Side-chain changes in a nanobody against a bacterial Sel1 repeat protein

The target, a bacterial Sel1 repeat family protein: MSGRGALVTNRFGWRWLLAAMMVLLSCPFSSAFADPSSRHQLQALAGQGDANAQWMLGQALLTGSLGETDEAEAVRWLQLAADQGHVLAQRDMGMLYEQGQGVTQDVLEAFFWYSLASRQDSSRARLRRDALAAMLTVEQHEAIAARLKGWRPRK

The starting nanobody: QVQLQESGGGLVAAGGSLRLSCAASGNISGAAFVGWYRQAPGKERELVASITGAGETKYADSVKGRFTISRDNAKNTVYLAMASLKPEDTAVYYCAALFLDDDDDDDYGIDVSFYWGQGTQVTVSS

Predicted complex (target, then binder):
Amino acid sequence: MSGRGALVTNRFGWRWLLAAMMVLLSCPFSSAFADPSSRHQLQALAGQGDANAQWMLGQALLTGSLGETDEAEAVRWLQLAADQGHVLAQRDMGMLYEQGQGVTQDVLEAFFWYSLASRQDSSRARLRRDALAAMLTVEQHEAIAARLKGWRPRK
Amino acid sequence: QVQLQESGGGLVAAGGSLRLSCAASGNISGAAFVGWYRQAPGKERELVASITGAGETKYADSVKGRFTISRDNAKNTVYLAMASLKPEDTAVYYCAALFLDDDDDDDYGIDVSFYWGQGTQVTVSS
Repeated sequence: MSGRGALVTNRFGWRWLLAAMMVLLSCPFSSAFADPSSRHQLQALAGQGDANAQWMLGQALLTGSLGETDEAEAVRWLQLAADQGHVLAQRDMGMLYEQGQGVTQDVLEAFFWYSLASRQDSSRARLRRDALAAMLTVEQHEAIAARLKGWRPRK
Repeated sequence: QVQLQESGGGLVAAGGSLRLSCAASGNISGAAFVGWYRQAPGKERELVASITGAGETKYADSVKGRFTISRDNAKNTVYLAMASLKPEDTAVYYCAALFLDDDDDDDYGIDVSFYWGQGTQVTVSS
């Protein structure tokens, strides 16, 4: 009984199809957020004050990548990261205040967070900063100026 | 540090046109936005039109469709083209520019600088 004849007859490319299917089926798109132990590690790091973990947790709560969305809780985590100077969290706080997502819409607060995010990068944050600047009154610009000048990251 | 100089004001009949210019002594292209404001007698100063560094424009409802703001970076100048002028457009027109710069002494702070021109009178006769 020749089991090897079946391998020879499968050289029409079916071996590649089976191997590709097995690789695709066995390829772990290992999402740290889908794994319960990785989710627990992310939450623990965020709770310990890790700014990148706080940003990742906030993003997951906005997108639902860990299950349900919770915009109010996302804002809390993103705020903590933004207060530490996490640039992407600062951009996200700008967006959330501009849209009123998880917080009451506030153009002045959006302008503040986009301005901080623009220091290091994010042409998107810079574009939104400048558009919002035109919406603010002269008095609002004067009031926010000291806050922008004196801002320091929380440790 | 930046000086702004308005020009192009004057007396014009209703329905007429004017073009205001705002020339800057410093690099205007780096401003977060440049705005035209106006103040009529007995009224508060109001934003009329603005243009951002990226070229996004905004207009007050009272001038939309009649006024056009534009920028010429090569000339370091911002313009306000005013058409179909009405007596209600009579005011002193001011150019202002907002800059946001990193604090020289600090990796984190931002300096906010708002510069104003001296104003140019526009008078629209009925």

The site spans the target's helical residues from F111 to K149 and the loop at W151, R152 and P153. The nanobody meets it mainly through CDR3, its third binding loop, with help from CDR1 and CDR2. Numbering is sequential along each chain, not by an antibody scheme. All structures and outcomes here are computed, and none comes from an experiment.

What does I110→L in CDR3 do to the starting design? The mutant is predicted to bind more weakly. Leucine keeps the backbone hydrogen bonds to target L148 and K149 and still rests against S115, R119 and L148, but loses L116. Since both side chains are hydrophobic and equal in size, isoleucine's branching probably fits better.

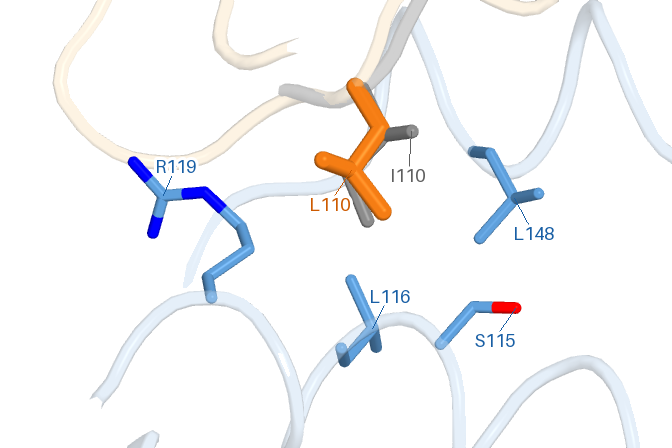
I110→L, with the old side chain gray, the new one orange, and target S115, L116, R119 and L148 blue. Each close-up shows one of several predicted models, with close polar atoms joined by dashes; a bond that most other predictions lack is treated as absent in the text.

How does L100→N + Y108→F + G109→R, all in CDR3, fare? The modelled interface deteriorates sharply. Originally, binder L100 lies against target F111 and R129, and Y108 against the target's W151–P153 loop. The mutant docks elsewhere, with N100 on target W55 and M56, F108 on R91, M95 and R124, and R109 hydrogen-bonded to Q101. Lost hydrophobic packing or crowding at the former glycine could be responsible.

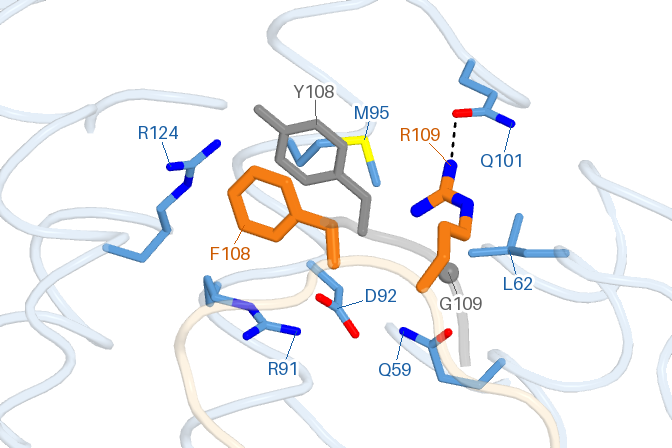
Y108→F and G109→R in overlaid binders, with target residues including Q59, R91, M95 and Q101.

What follows from E56→N in CDR2 + Y108→T in CDR3? Predicted binding is far weaker, and the nanobody cannot be placed reliably. Binder E56 only grazes target R128 and A131, whereas Y108 covers the target loop. Threonine is probably too small to replace that ring, though the two changes are not separated.

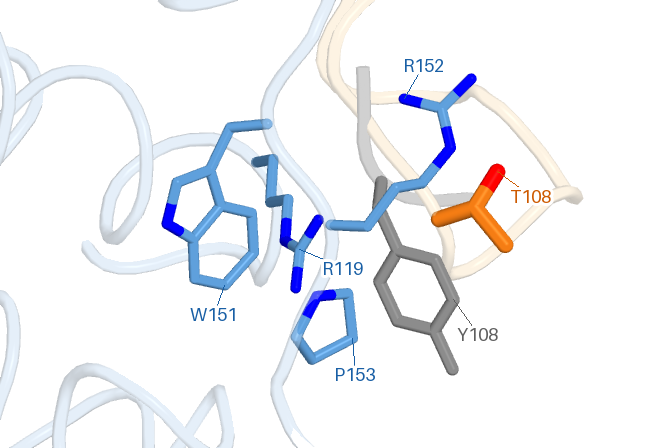
Y108→T beside target R119, W151, R152 and P153.

What about L100→S + D106→N + D111→E in CDR3? The modelled interface deteriorates greatly, leaving no dependable arrangement to inspect. Serine shrinks the side chain facing target F111, asparagine removes the charge paired with target R152, and glutamate lengthens the partner of target K149. Any of these could contribute.

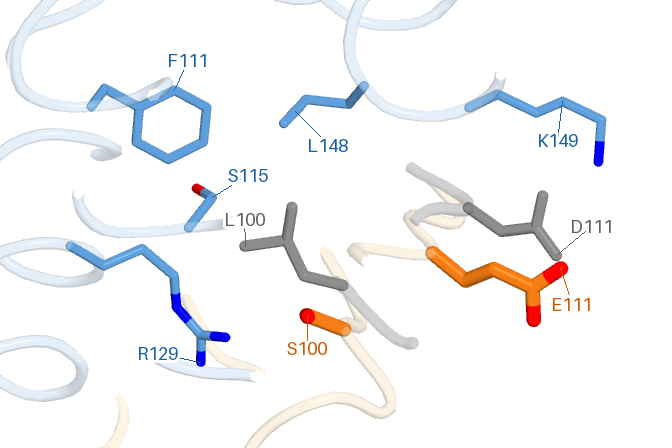
L100→S and D111→E overlaid on the earlier complex, near target F111, R129 and K149.

How does the nanobody respond to S50→R + T52→A in CDR2, together with L100→H in CDR3? It is predicted to bind far more weakly, and its placement is uncertain. Arginine adds bulk near target A134, alanine trims the side chain touching D130, and histidine brings polarity toward F111. Their separate costs are unknown, and the starting design remains the running best.

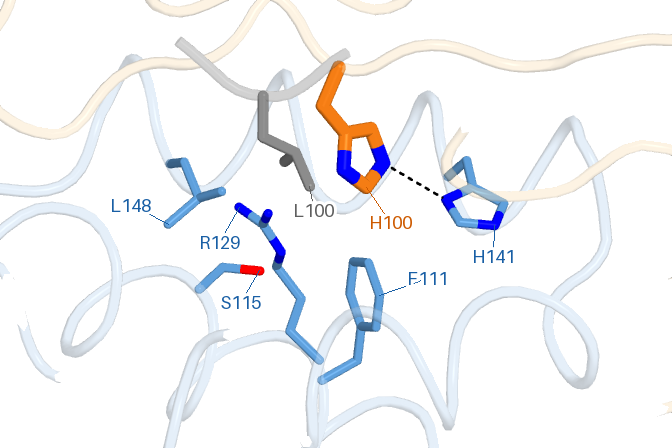
L100→H among target F111, S115, R129, H141 and L148.

What comes of K58→L in CDR2 + D107→P in CDR3? The modelled interface improves, and both changes enter the running best. Lysine hardly reaches target M135, while leucine settles against A134 and M135, a nonpolar patch. Proline keeps the backbone hydrogen bond to target R119 and may stiffen CDR3. Either change could supply the gain.

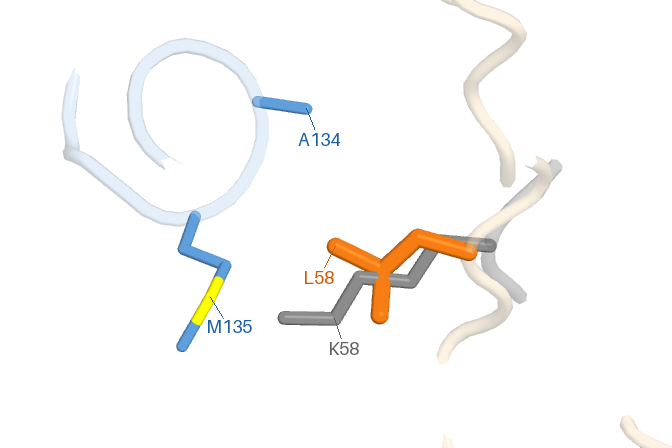
K58→L next to target A134 and M135.

What does D102→Y in CDR3 do on this background? The mutant is predicted to bind more tightly and becomes the running best. Aspartate forms a salt bridge with target R119. Tyrosine gives that up, but lies against target S115, S118 and R119 and hydrogen-bonds to R129 and the S115 backbone. This broader contact apparently also outweighs the packing lost between binder I110 and target R119, and between binder V112 and target A145.

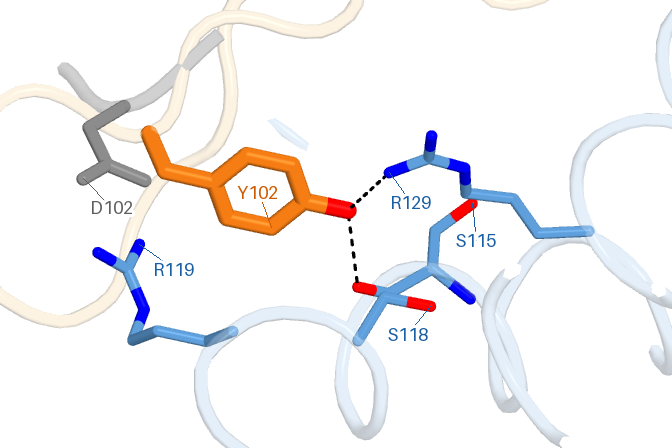
D102→Y with target S115, S118, R119 and R129.

How does L58→D in CDR2 + Y108→F + F114→Y in CDR3 compare? Predicted binding weakens. Both aromatic replacements keep their contacts, and binder V112 gains packing on target A145 and L148, but D58 lets go of target A134 and M135. A charge facing that nonpolar patch is the likeliest cause, although it is not tested alone.

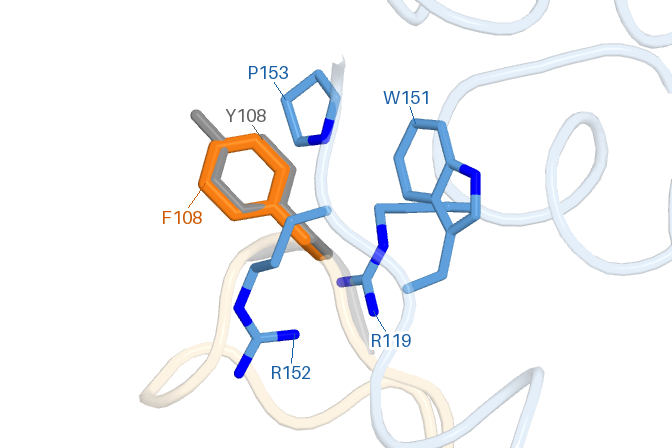
Y108→F beside target R119, W151, R152 and P153.

What is the effect of D104→E in CDR3? Predicted binding is about the same, and the running best keeps D104. Neither acid has a lasting contact with the target, so the extra length presumably matters little.

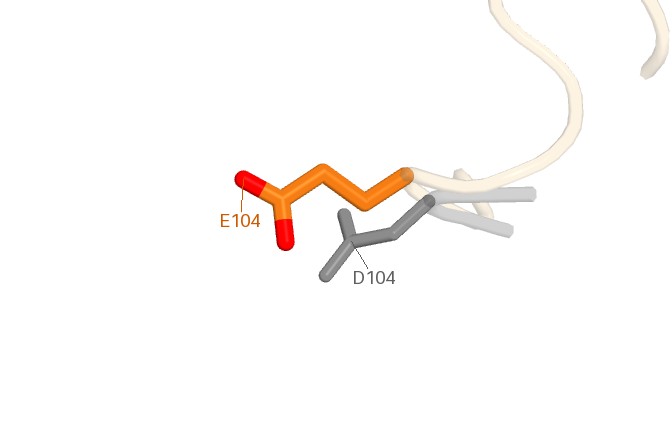
D104→E, with no target residue near enough to draw.

What happens with F33→D in CDR1 + G109→R + I110→K in CDR3? The modelled interface deteriorates severely, with no trustworthy docking. In the running best, F33 covers target A133 and A134, I110 meets target S115, L116 and L148, and the G109 backbone bonds to target R119. The mutant puts charges at two hydrophobic contacts and adds positive charge near target R119 and K149, both plausibly costly.

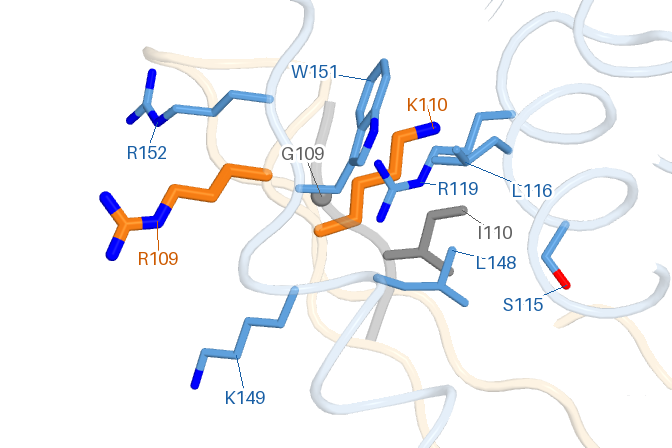
I110→K and G109→R near target residues including L116, R119, L148 and K149.

Where does L98→F + L100→A + Y102→H in CDR3 lead? Binding is expected to be much weaker. Binder residue 98 shifts from target H141 to F111 and R129, which the shortened A100 largely vacates. H102 touches target R119 but lacks tyrosine's hydrogen bonds, and binder G109 loses its bond to R119. The new phenylalanine seems unable to offset these losses.

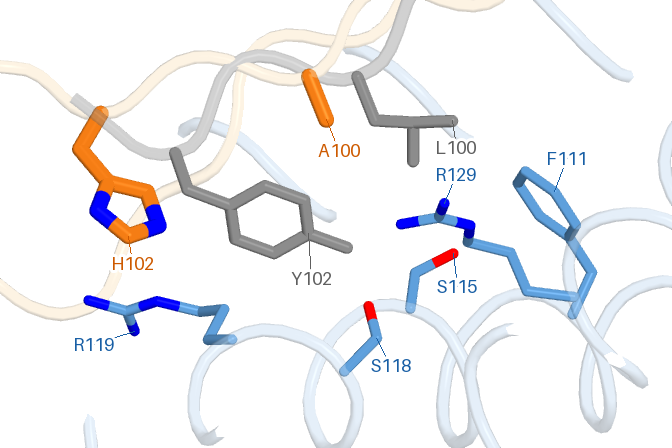
Y102→H and L100→A with target F111, S115, S118, R119 and R129.

And T52→K in CDR2 + D106→Y + I110→L in CDR3? This mutant is predicted to bind far more weakly and has no reliable placement. It removes the acid paired with target R152, enlarges the residue against target D130, and repeats the leucine change that is unfavorable alone. How the loss divides among them is unclear.

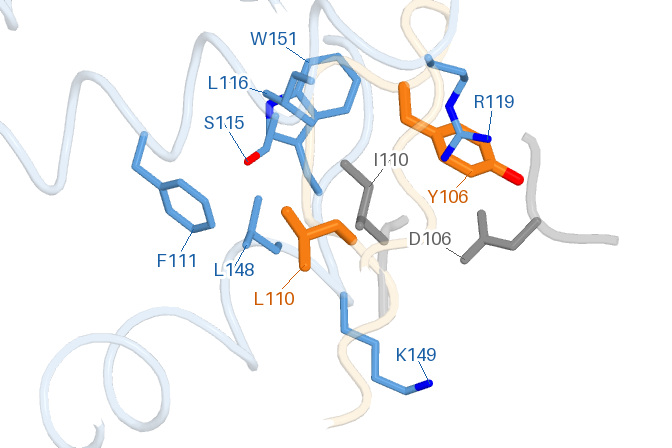
I110→L and D106→Y overlaid on the earlier complex, near target L116, R119, L148 and W151.

What results from Y102→P + V112→P + F114→W in CDR3? The modelled interface improves, and all three join the running best. P102 keeps only the packing on target R119, but P112 reaches target H141 and A145, where valine merely brushed L148. W114 holds target V138 and H141 with a larger ring. Elsewhere, binder D103 gains a salt bridge to target K149 and framework L47 meets target A134, while binder Y108 and I110 shed some contacts. The prolines may favor a loop shape that repays the loss of tyrosine's hydrogen bonds, but no single change can be credited.

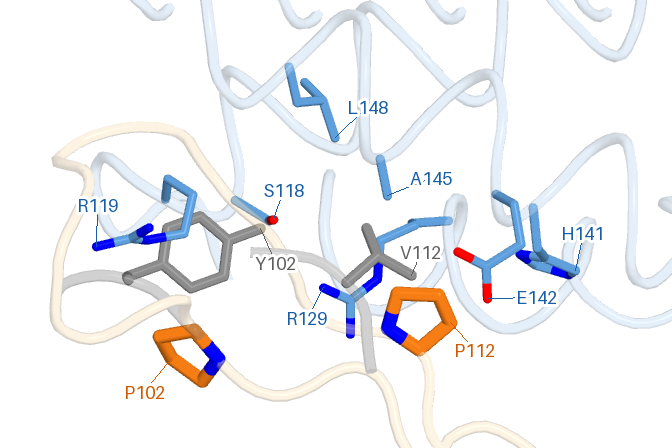
Y102→P and V112→P with target residues including R119, H141 and A145.

How does F33→L in CDR1 + D103→Y + D106→G in CDR3 turn out? Predicted binding is much weaker. Leucine retains target A133 and A134, Y103 hydrogen-bonds to target K149, and G106 keeps the backbone bond to target R119. However, the salt bridges to K149 and R152 disappear, and binder Y108 and I110 lose some packing. Removing the acids probably hurts, and glycine may also loosen the loop.

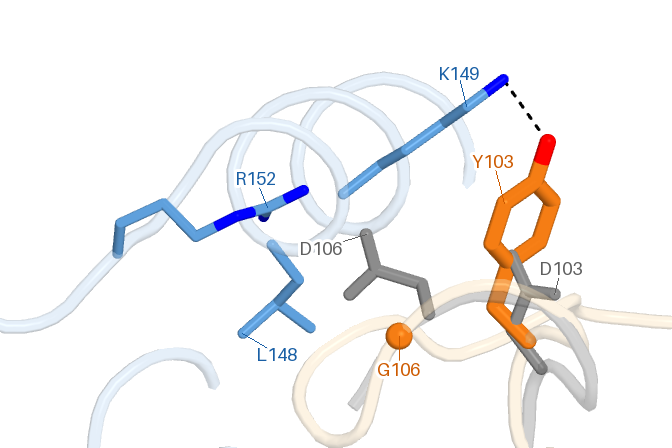
D106→G and D103→Y near target L148, K149 and R152.

What does Y108→D in CDR3 do by itself? The modelled interface deteriorates. Tyrosine lies against target L116, Q120, W151 and P153, whereas aspartate makes only a backbone hydrogen bond to R119. Binder P102 and D106 also lose contacts with target R119, and D103 its salt bridge to K149, suggesting that the ring helps position the surrounding loop.

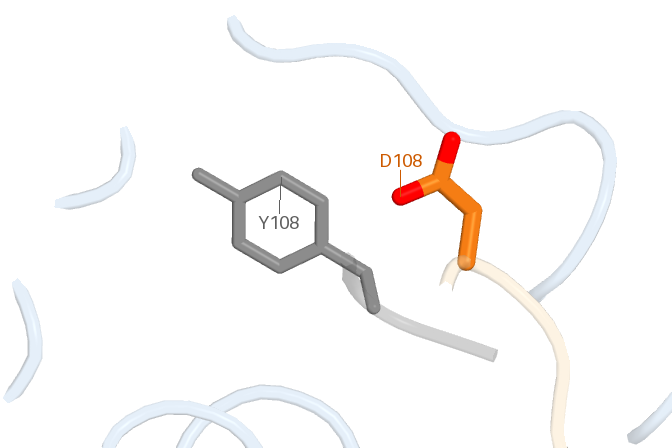
Y108→D in overlaid binders, with no target residue drawn.

The best design overall carries K58→L + D102→P + D107→P + V112→P + F114→W and is predicted to bind far more tightly than the start, with a confidently modelled interface.

Its sequence: QVQLQESGGGLVAAGGSLRLSCAASGNISGAAFVGWYRQAPGKERELVASITGAGETLYADSVKGRFTISRDNAKNTVYLAMASLKPEDTAVYYCAALFLDPDDDDPYGIDPSWYWGQGTQVTVSS

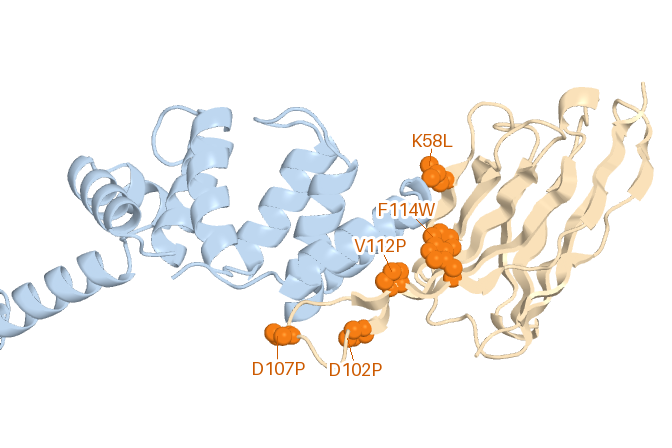
The final complex, with the target pale blue, the binder pale orange and the side chains that differ from the start as orange spheres.

Against this target, the predictions favor hydrophobic packing bordered by acidic residues. The clearest evidence supports an aromatic ring at binder position 108, against target W151 and P153, and isoleucine over leucine at 110, against target S115 and L148. Combined changes suggest keeping L100 on target F111 and R129, and nonpolar side chains at binder 33 and 58 over target A133–M135. They also favor binder D103 and D106 opposite target K149 and R152. Prolines at binder 102, 107 and 112 and tryptophan at 114 suit a CDR3 whose backbone bonds to target R119, though each is supported only as part of a group. The predictions argue against charging the hydrophobic contacts, putting small or polar residues at 100, removing the ring at 108, placing arginine at 109, or stripping away the paired acids.